The binder covers a mostly helical patch on an MPN domain-containing protein from Bombilactobacillus mellifer, where exposed leucine and phenylalanine side chains lie among arginines and beside loops with accessible backbone. The binder is a helical miniprotein of 91 residues. All structures and binding outcomes here are computed predictions, not measurements.

Target sequence: MKLRELIAREGAQQLTTEQLFTVIIGSGTTTASAAMIAHLLGQISHDFAQITELNPKQLQQITGIGPANLARILAVIELSQRLSATPAHWKQPTVTLPNLGTYLVREYGDLLQEQLVGVFLDVHQCVLAEKCLFRGTYNHTTVDCREVIRLALQMPCAQIIIAHNHPSNNLIPSKADREFTQNLQTCCRLFQLELLDHLILGQRSFVSLKEKGLM

Starting binder: MSEDEAEREFRRSVADALRPPDGYLSPEDRARLRRYMYARLGDDVMGDLSDEEFNLYLDYIADVVVGRDPAVPPEVRERIVEKVDAAAARR

Predicted starting complex, target first:
Amino acid sequence: MKLRELIAREGAQQLTTEQLFTVIIGSGTTTASAAMIAHLLGQISHDFAQITELNPKQLQQITGIGPANLARILAVIELSQRLSATPAHWKQPTVTLPNLGTYLVREYGDLLQEQLVGVFLDVHQCVLAEKCLFRGTYNHTTVDCREVIRLALQMPCAQIIIAHNHPSNNLIPSKADREFTQNLQTCCRLFQLELLDHLILGQRSFVSLKEKGLM
Amino acid sequence: MSEDEAEREFRRSVADALRPPDGYLSPEDRARLRRYMYARLGDDVMGDLSDEEFNLYLDYIADVVVGRDPAVPPEVRERIVEKVDAAAARR
Repeated sequence: MKLRELIAREGAQQLTTEQLFTVIIGSGTTTASAAMIAHLLGQISHDFAQITELNPKQLQQITGIGPANLARILAVIELSQRLSATPAHWKQPTVTLPNLGTYLVREYGDLLQEQLVGVFLDVHQCVLAEKCLFRGTYNHTTVDCREVIRLALQMPCAQIIIAHNHPSNNLIPSKADREFTQNLQTCCRLFQLELLDHLILGQRSFVSLKEKGLM
Repeated sequence: MSEDEAEREFRRSVADALRPPDGYLSPEDRARLRRYMYARLGDDVMGDLSDEEFNLYLDYIADVVVGRDPAVPPEVRERIVEKVDAAAARR
């Protein structure tokens, strides 16, 4: 199934970042397909974690990037930065756990791939940003707490909520989930940030590690 | 450059100091982290910390953010963190 057909049927949320860039690039060149260019972007940007730090000169070194593709890639990066500086599409001035949990279940609970999402809040618990911290296969990968802190420091963030979906719909937090939560809580505390909660998202419900006494 | 732009650039500079590729903080990056933490804690909290205590706090942060086991002993870490938290709560 072509990626644009997948987006039309299932939504863009089902695509990896590499696949999103493949769609944005559209057509490749005689030397590289759109998929190859997107793959190379991932390699040079540490699996897209550092995509906003690349300058045009570095991007131009990638086989298949000419003026048209460069402009598209730079425009998407710039748009991503502008949209990340805007509060998420959260419609209430402050977050409550039932409202945020319900929203996150709706957005992420049916996804076939595990995603870890960070919700970054100011001192008044207003949403500053909602960011995907990791997308992966069913083989889970540990997210570095440093990356969460890096994102929080780019905004006037006081509090963080993390959430991830279990595609199995098993809402029991794993040992790895609890260990990551404890490590992130330590990192946040040292930076005078508060990790308010970690939510495990299922198809219709969620579990709060804070409410379960597991953080 | 406006003050809001300068604040955003400073935050970005500190965030850049935390980049994972080199696995530890250079002396320049540690100095950026020091300035950030001083500003974030504020004069009231900093008044309750000795210079030695603040340096140990920074050493602990530096090890944690790069993924190393902290060199600061556990009882010292806990004492300093509790002191920082208590002073911050009084703000």

In the starting model, binder Leu18, Leu33, Met37, Tyr57, Tyr60, Ile61, Val64 and Val65 gather around target Leu190 and Phe191. Binder Glu78 and Asp85 pair with target Arg189, while binder Arg11 and Arg40 hydrogen-bond to target backbone. Every substitution is made in the binder, on the current lead, which at first is this design.

What arginine 11 to isoleucine, tyrosine 36 to tryptophan, valine 66 to glutamate and aspartate 85 to glutamate produce together is much weaker predicted binding. The model finds no reliable placement for this variant, so only the old contacts can be read. Isoleucine cannot replace the side-chain hydrogen bond from Arg11 to the backbone of target Met155, and tryptophan may crowd target Leu153, where Tyr36 rests. The substitutions are dropped.

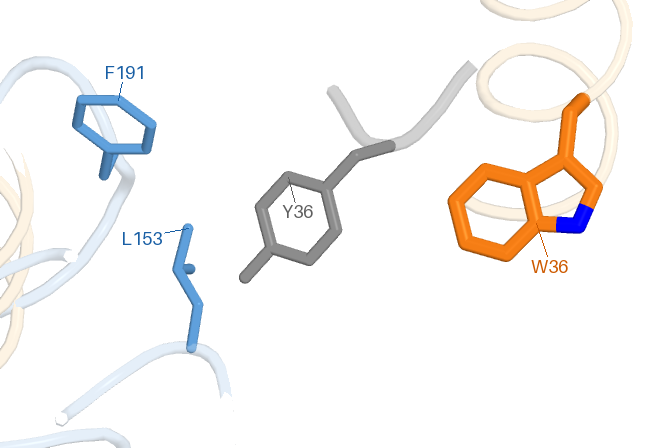
Tyrosine 36 to tryptophan, overlaid on the earlier pose near target Leu153 and Phe191, with the old side chain gray, the new one orange and target residues blue. These views use one predicted model apiece and draw its polar contacts as dashes; the description keeps to bonds found in a majority of the models.

The variant with leucine 18 to glutamate, isoleucine 61 to tyrosine, valine 64 to tryptophan and arginine 91 to histidine is expected to bind far more weakly than the current lead. Its position on the target is uncertain. Leu18, Ile61 and Val64 all help cover target Leu190 or Phe191, and a charge plus two large rings may not fit that nonpolar cluster. The lead stands.

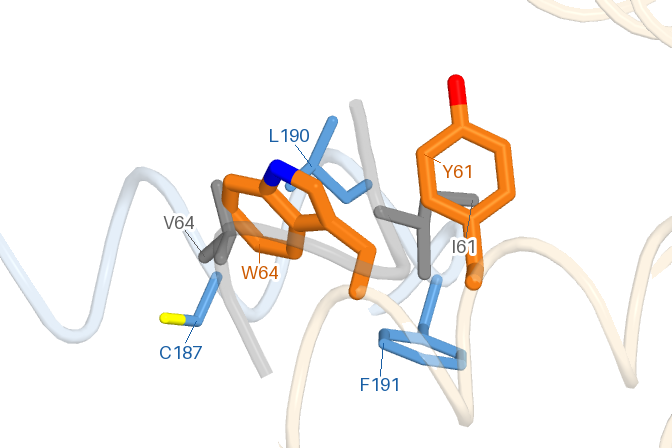
Isoleucine 61 to tyrosine and valine 64 to tryptophan, with target Cys187, Leu190 and Phe191.

Relative to the current lead, the combination of arginine 19 to asparagine, leucine 33 to valine, tyrosine 36 to serine and tyrosine 57 to phenylalanine is predicted to bind much worse. No dependable complex emerges, and the set is discarded. Phenylalanine lacks the hydroxyl that lets Tyr57 hydrogen-bond to target Gln192 and the backbone of Leu190, while valine has less reach than Leu33 toward target Phe191. Either loss could contribute.

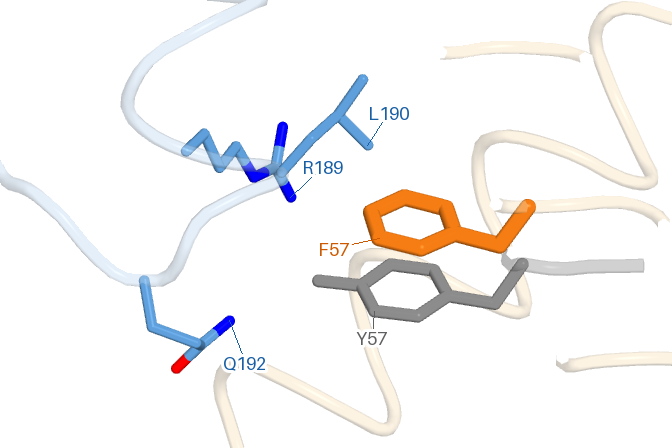
Tyrosine 57 to phenylalanine, overlaid on the earlier pose by target Arg189, Leu190 and Gln192.

Model output for alanine 15 to aspartate with aspartate 16 to serine: severely impaired binding, with no settled arrangement. Ala15 lies against target Arg150 and hydrogen-bonds to it through the backbone, whereas Asp16 has no lasting contact. An acid near arginine looks attractive, but this spot may be too tight for one. Neither substitution is kept.

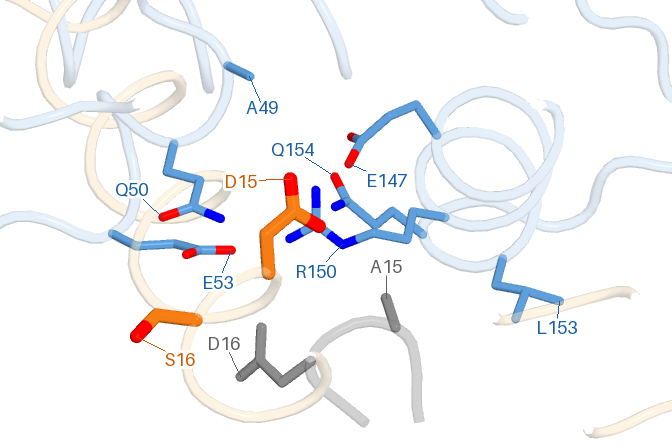
Alanine 15 to aspartate and aspartate 16 to serine, overlaid on the earlier pose near target Glu147, Arg150, Leu153 and Gln154.

Tyrosine 57 to aspartate, glutamate 78 to aspartate, valine 81 to methionine and arginine 91 to glutamate yield much weaker computed binding. The variant cannot be placed with confidence and is set aside. Aspartate 57 would put a charge where a ring covers target Leu190, and the substitutions at 78 and 81 both alter side chains touching target Arg189. Their effects cannot be separated.

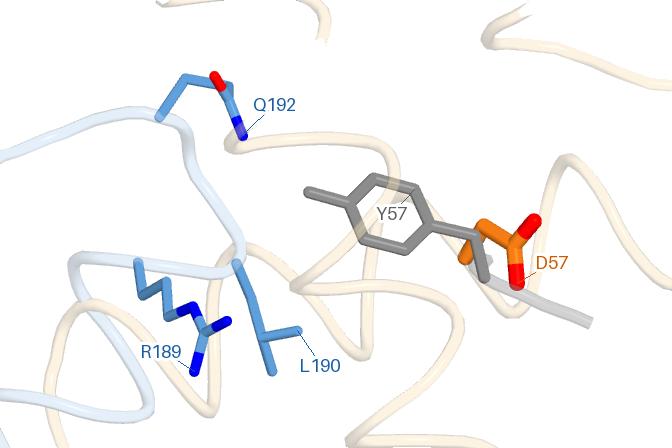
Tyrosine 57 to aspartate, overlaid on the earlier pose beside target Arg189, Leu190 and Gln192.

The variant carrying tyrosine 36 to valine and aspartate 85 to glutamate is expected to bind far more strongly than the current lead. Glu85 keeps the salt bridge to target Arg189 and, being one methylene longer, also lies against it. Val36 leaves target Leu153, which binder Val14 now touches, and binder Arg11 gains hydrogen bonds to the backbone of target Ala152 and Cys157. Binder Leu33, Met37 and Arg40 lose contacts with target Phe191. Removing the ring may let the binder settle differently, though neither substitution is tested alone. This becomes the current lead.

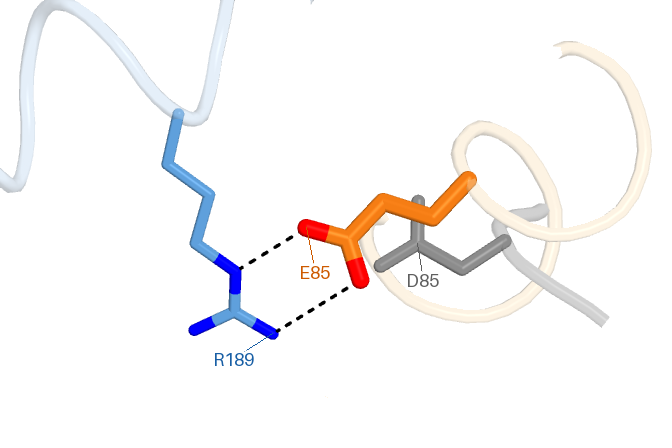
Aspartate 85 to glutamate at target Arg189, with the old binder overlaid on the new pose.

Against this lead, the variant with arginine 11 to leucine, proline 20 to alanine, tyrosine 60 to leucine and glutamate 78 to glutamine is predicted to bind much worse. The model offers no trustworthy complex. Leucine cannot make the hydrogen bonds that Arg11 gives to the backbone of target Ala152, Met155 and Cys157. The variant also gives up a ring on target Leu190 and an acid paired with target Arg189, so the cause is unresolved. The lead is unchanged.

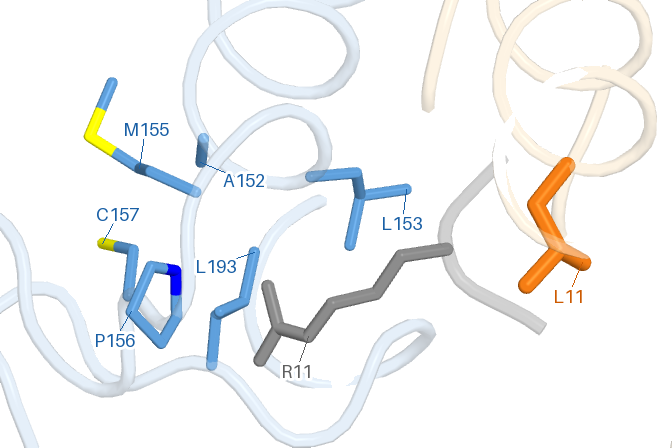
Arginine 11 to leucine, overlaid on the earlier pose near target Ala152, Leu153, Met155, Pro156 and Cys157.

The prediction for arginine 19 to leucine, methionine 37 to leucine, aspartate 44 to glutamate and valine 65 to serine is improved binding. Arg19 sits close to the like charge of target Arg150; leucine removes that likely repulsion, keeps the backbone hydrogen bond to target Arg146 and adds packing there. Leu37 reaches target Phe191, which Ser65 no longer touches. Ser65 stays against target Arg146 without its former backbone hydrogen bond, and Glu44 remains out of contact. As the binder shifts, its Arg40 gains bonds to the backbone of target Cys157 and Phe191, while its Arg11 loses some contacts. All four substitutions carry forward.

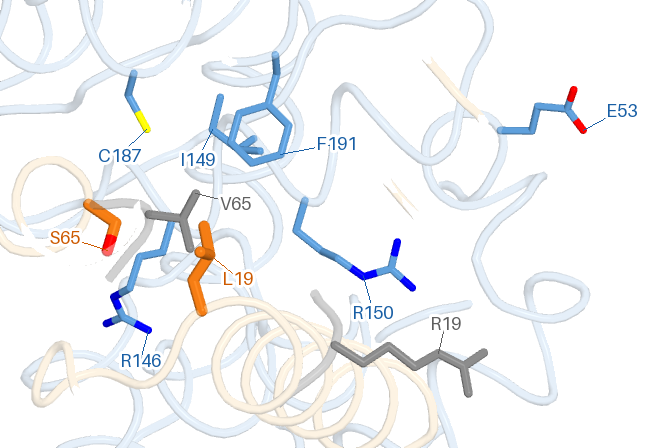
Valine 65 to serine and arginine 19 to leucine, with target Arg146, Arg150, Cys187 and Phe191.

What serine 2 to glutamine, aspartate 4 to lysine, tyrosine 60 to histidine and valine 66 to isoleucine give is much weaker modelled binding. Tyr60 spans target Thr186 and Leu190, but the smaller, more polar histidine reaches only Leu190. Positions 2 and 4 stay out of contact, and 66 still just grazes target Arg146. The lost coverage is a plausible cause, though modest for so large a drop. The variant is dropped.

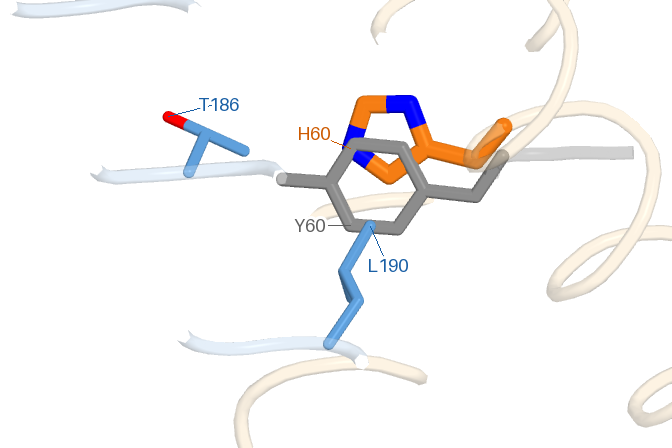
Tyrosine 60 to histidine, with target Thr186 and Leu190.

With serine 2 to arginine, glutamate 5 to serine, leucine 37 to valine and glutamate 78 to arginine, the variant is expected to bind far more weakly than the current lead. The binder moves: Val37 touches target Leu190 instead of Phe191, and binder Val14 leaves target Arg150. Arg78 forfeits the salt bridge to target Arg189 and may be repelled by it. Positions 2 and 5 make no contact. The lead holds.

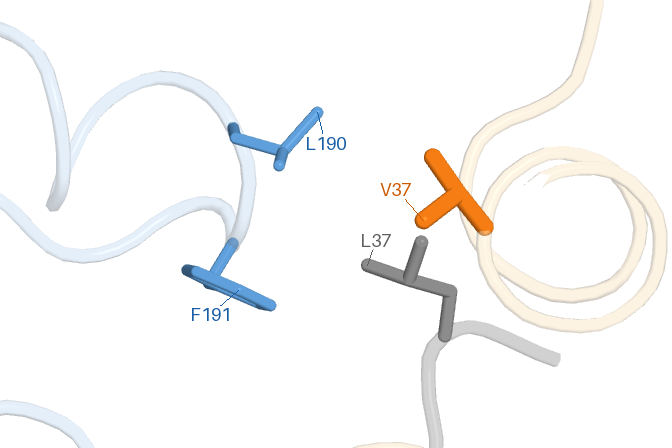
Leucine 37 to valine, with target Leu190 and Phe191.

Relative to the current lead, the set of valine 14 to serine, leucine 41 to methionine, aspartate 43 to glutamate and glutamate 78 to glutamine is predicted to bind better. The pose shifts, but the contacts do not explain the gain. Ser14 only brushes target Arg150, where valine packs, Met41 meets target Gln192 as leucine does, and Glu43 touches nothing consistently. Gln78 loses the salt bridge to target Arg189, so that pairing appears dispensable here. This variant takes over as the current lead.

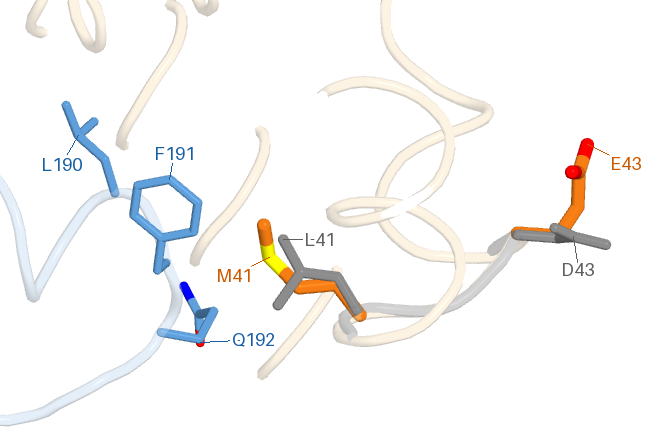
Leucine 41 to methionine and aspartate 43 to glutamate near target Leu190, Phe191 and Gln192, with the old binder overlaid on the new pose.

Model output for leucine 19 to arginine, proline 20 to alanine, proline 21 to glycine and alanine 88 to isoleucine: greatly impaired binding, with no reliable placement. A positive charge returns beside target Arg146 and Arg150. Earlier leads tolerate Arg19, however, so losing both prolines may also matter, by loosening the loop that faces target Arg146. None of these is retained.

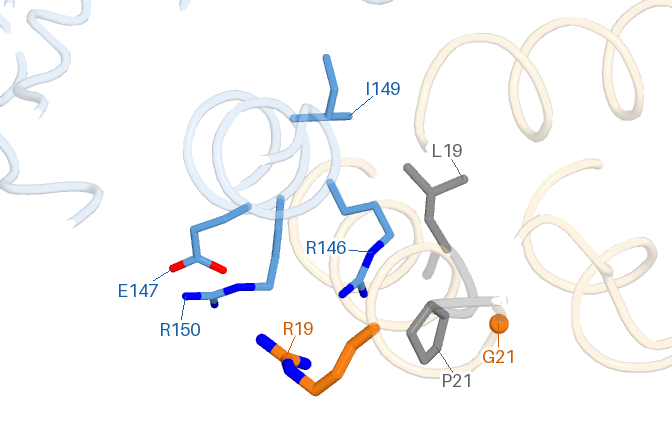
Leucine 19 to arginine and proline 21 to glycine, overlaid on the earlier pose by target Arg146, Glu147, Ile149 and Arg150.

Glutamate 7 to threonine, leucine 18 to valine, glycine 67 to phenylalanine and glutamate 85 to lysine produce much weaker predicted binding. The complex is poorly defined, and the lead stands. Lysine would confront target Arg189 with a like charge where Glu85 forms a salt bridge. Leu18 lightly touches target Ile149, Arg150 and Leu153, and Gly67 skims target Asn183, so changes in size there may contribute.

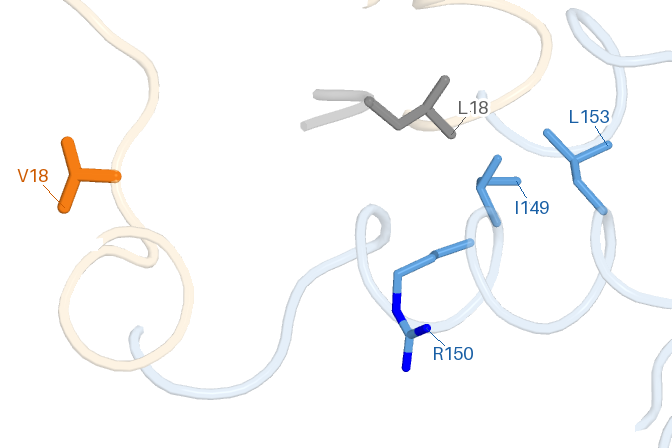
Leucine 18 to valine, overlaid on the earlier pose near target Ile149, Arg150 and Leu153.

The variant combining phenylalanine 10 to isoleucine, aspartate 16 to tryptophan, arginine 40 to glycine and glutamate 85 to serine is expected to bind far more weakly than the current lead. It has no convincing pose and is discarded. It removes the salt bridges from Asp16 to target Arg146 and from Glu85 to target Arg189, along with the hydrogen bonds from Arg40 to the backbone of target Cys157, Phe191 and Gln192. Any of these losses could be costly.

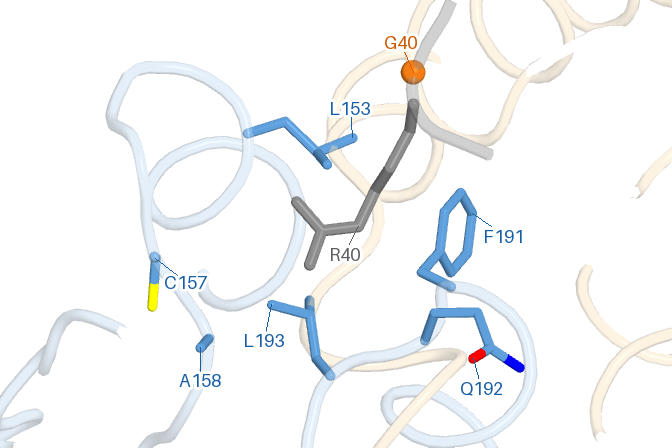
Arginine 40 to glycine, overlaid on the earlier pose by target Cys157, Phe191, Gln192 and Leu193.

Compared with the current lead, alanine 6 to valine with glycine 67 to isoleucine is predicted to bind much worse. The model cannot place it confidently. Ala6 has no lasting target contact, while Gly67 sits in a loop close to target Asn183. A branched side chain may crowd that spot or resist a backbone shape that glycine allows. The pair is not kept.

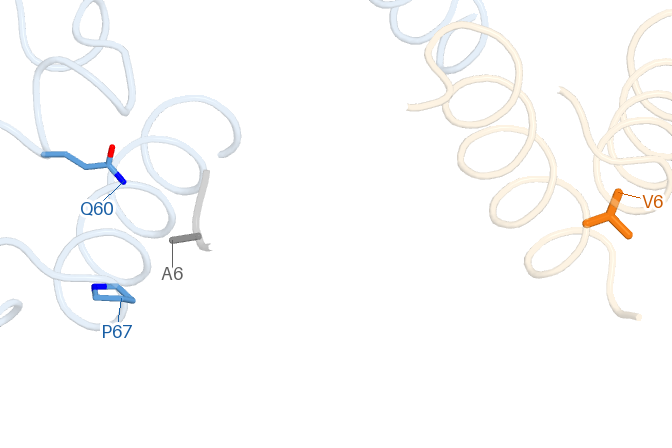
Alanine 6 to valine, overlaid on the earlier pose with target Gln60 and Pro67.

The computed result for glutamate 7 to isoleucine with proline 21 to serine is essentially unaltered binding. The binder shifts and its Ile7 picks up target Ile44, outside the main patch, while Ser21 grazes target Arg146 just as proline does. The added nonpolar contact brings no evident net benefit, and the lead stays.

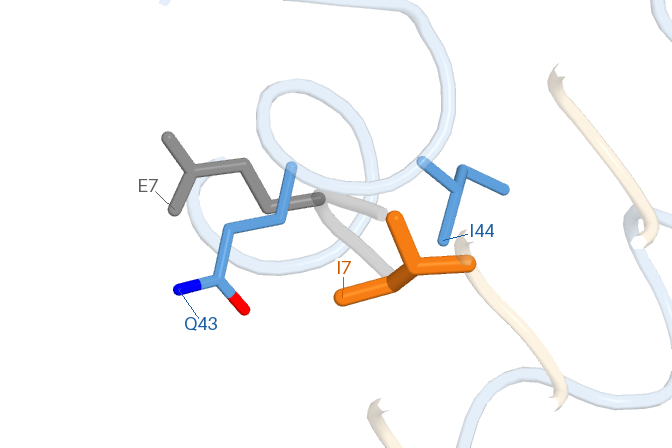
Glutamate 7 to isoleucine near target Gln43 and Ile44, with the old binder overlaid on the new pose.

The best design overall is the lead that acquires Ser14, Met41, Glu43 and Gln78, on top of Val36 and Glu85 and then Leu19, Leu37, Glu44 and Ser65. It is predicted to bind far better than the start, with a confidently modelled interface.

Final binder: MSEDEAEREFRRSSADALLPPDGYLSPEDRARLRRVLYARMGEEVMGDLSDEEFNLYLDYIADVSVGRDPAVPPEVRQRIVEKVEAAAARR

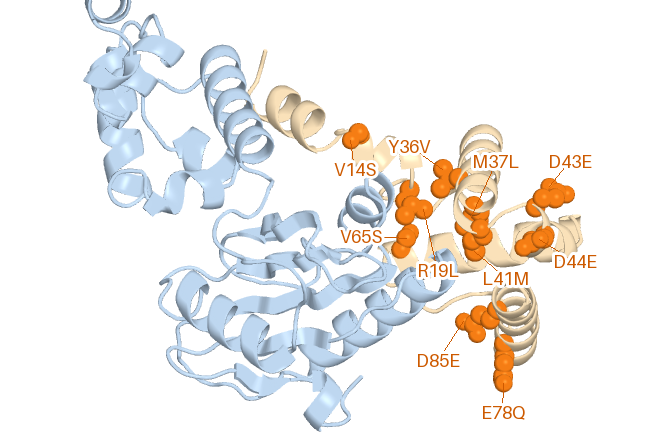
The final complex, with the target pale blue, the binder pale orange and side chains that differ from the start as orange spheres.

The predictions favor a close-fitting nonpolar cover over target Leu190 and Phe191, supplied by binder Leu33, Leu37, Ile61 and tyrosines 57 and 60, with Val64 against target Asn183, Thr186 and Cys187. They favor hydrogen-bond donors for the target's exposed backbone, namely binder Arg40 and the Tyr57 hydroxyl, with Met41 resting on target Gln192. The target's arginines suit acids paired with nonpolar neighbors: binder Glu85 and Val81 at Arg189, and binder Asp16 and Leu19 at Arg146, where Ser65 also packs. The leads do without a ring at binder position 36, and the last without an acid at 78.

The predictions disfavor positive charges facing those arginines, aliphatic replacements for binder Arg11, an acid at 15, large rings at 61 and 64, loss of either tyrosine at 57 or 60, and bulk at Gly67. Because the substitutions come in groups, each of these preferences is an inference.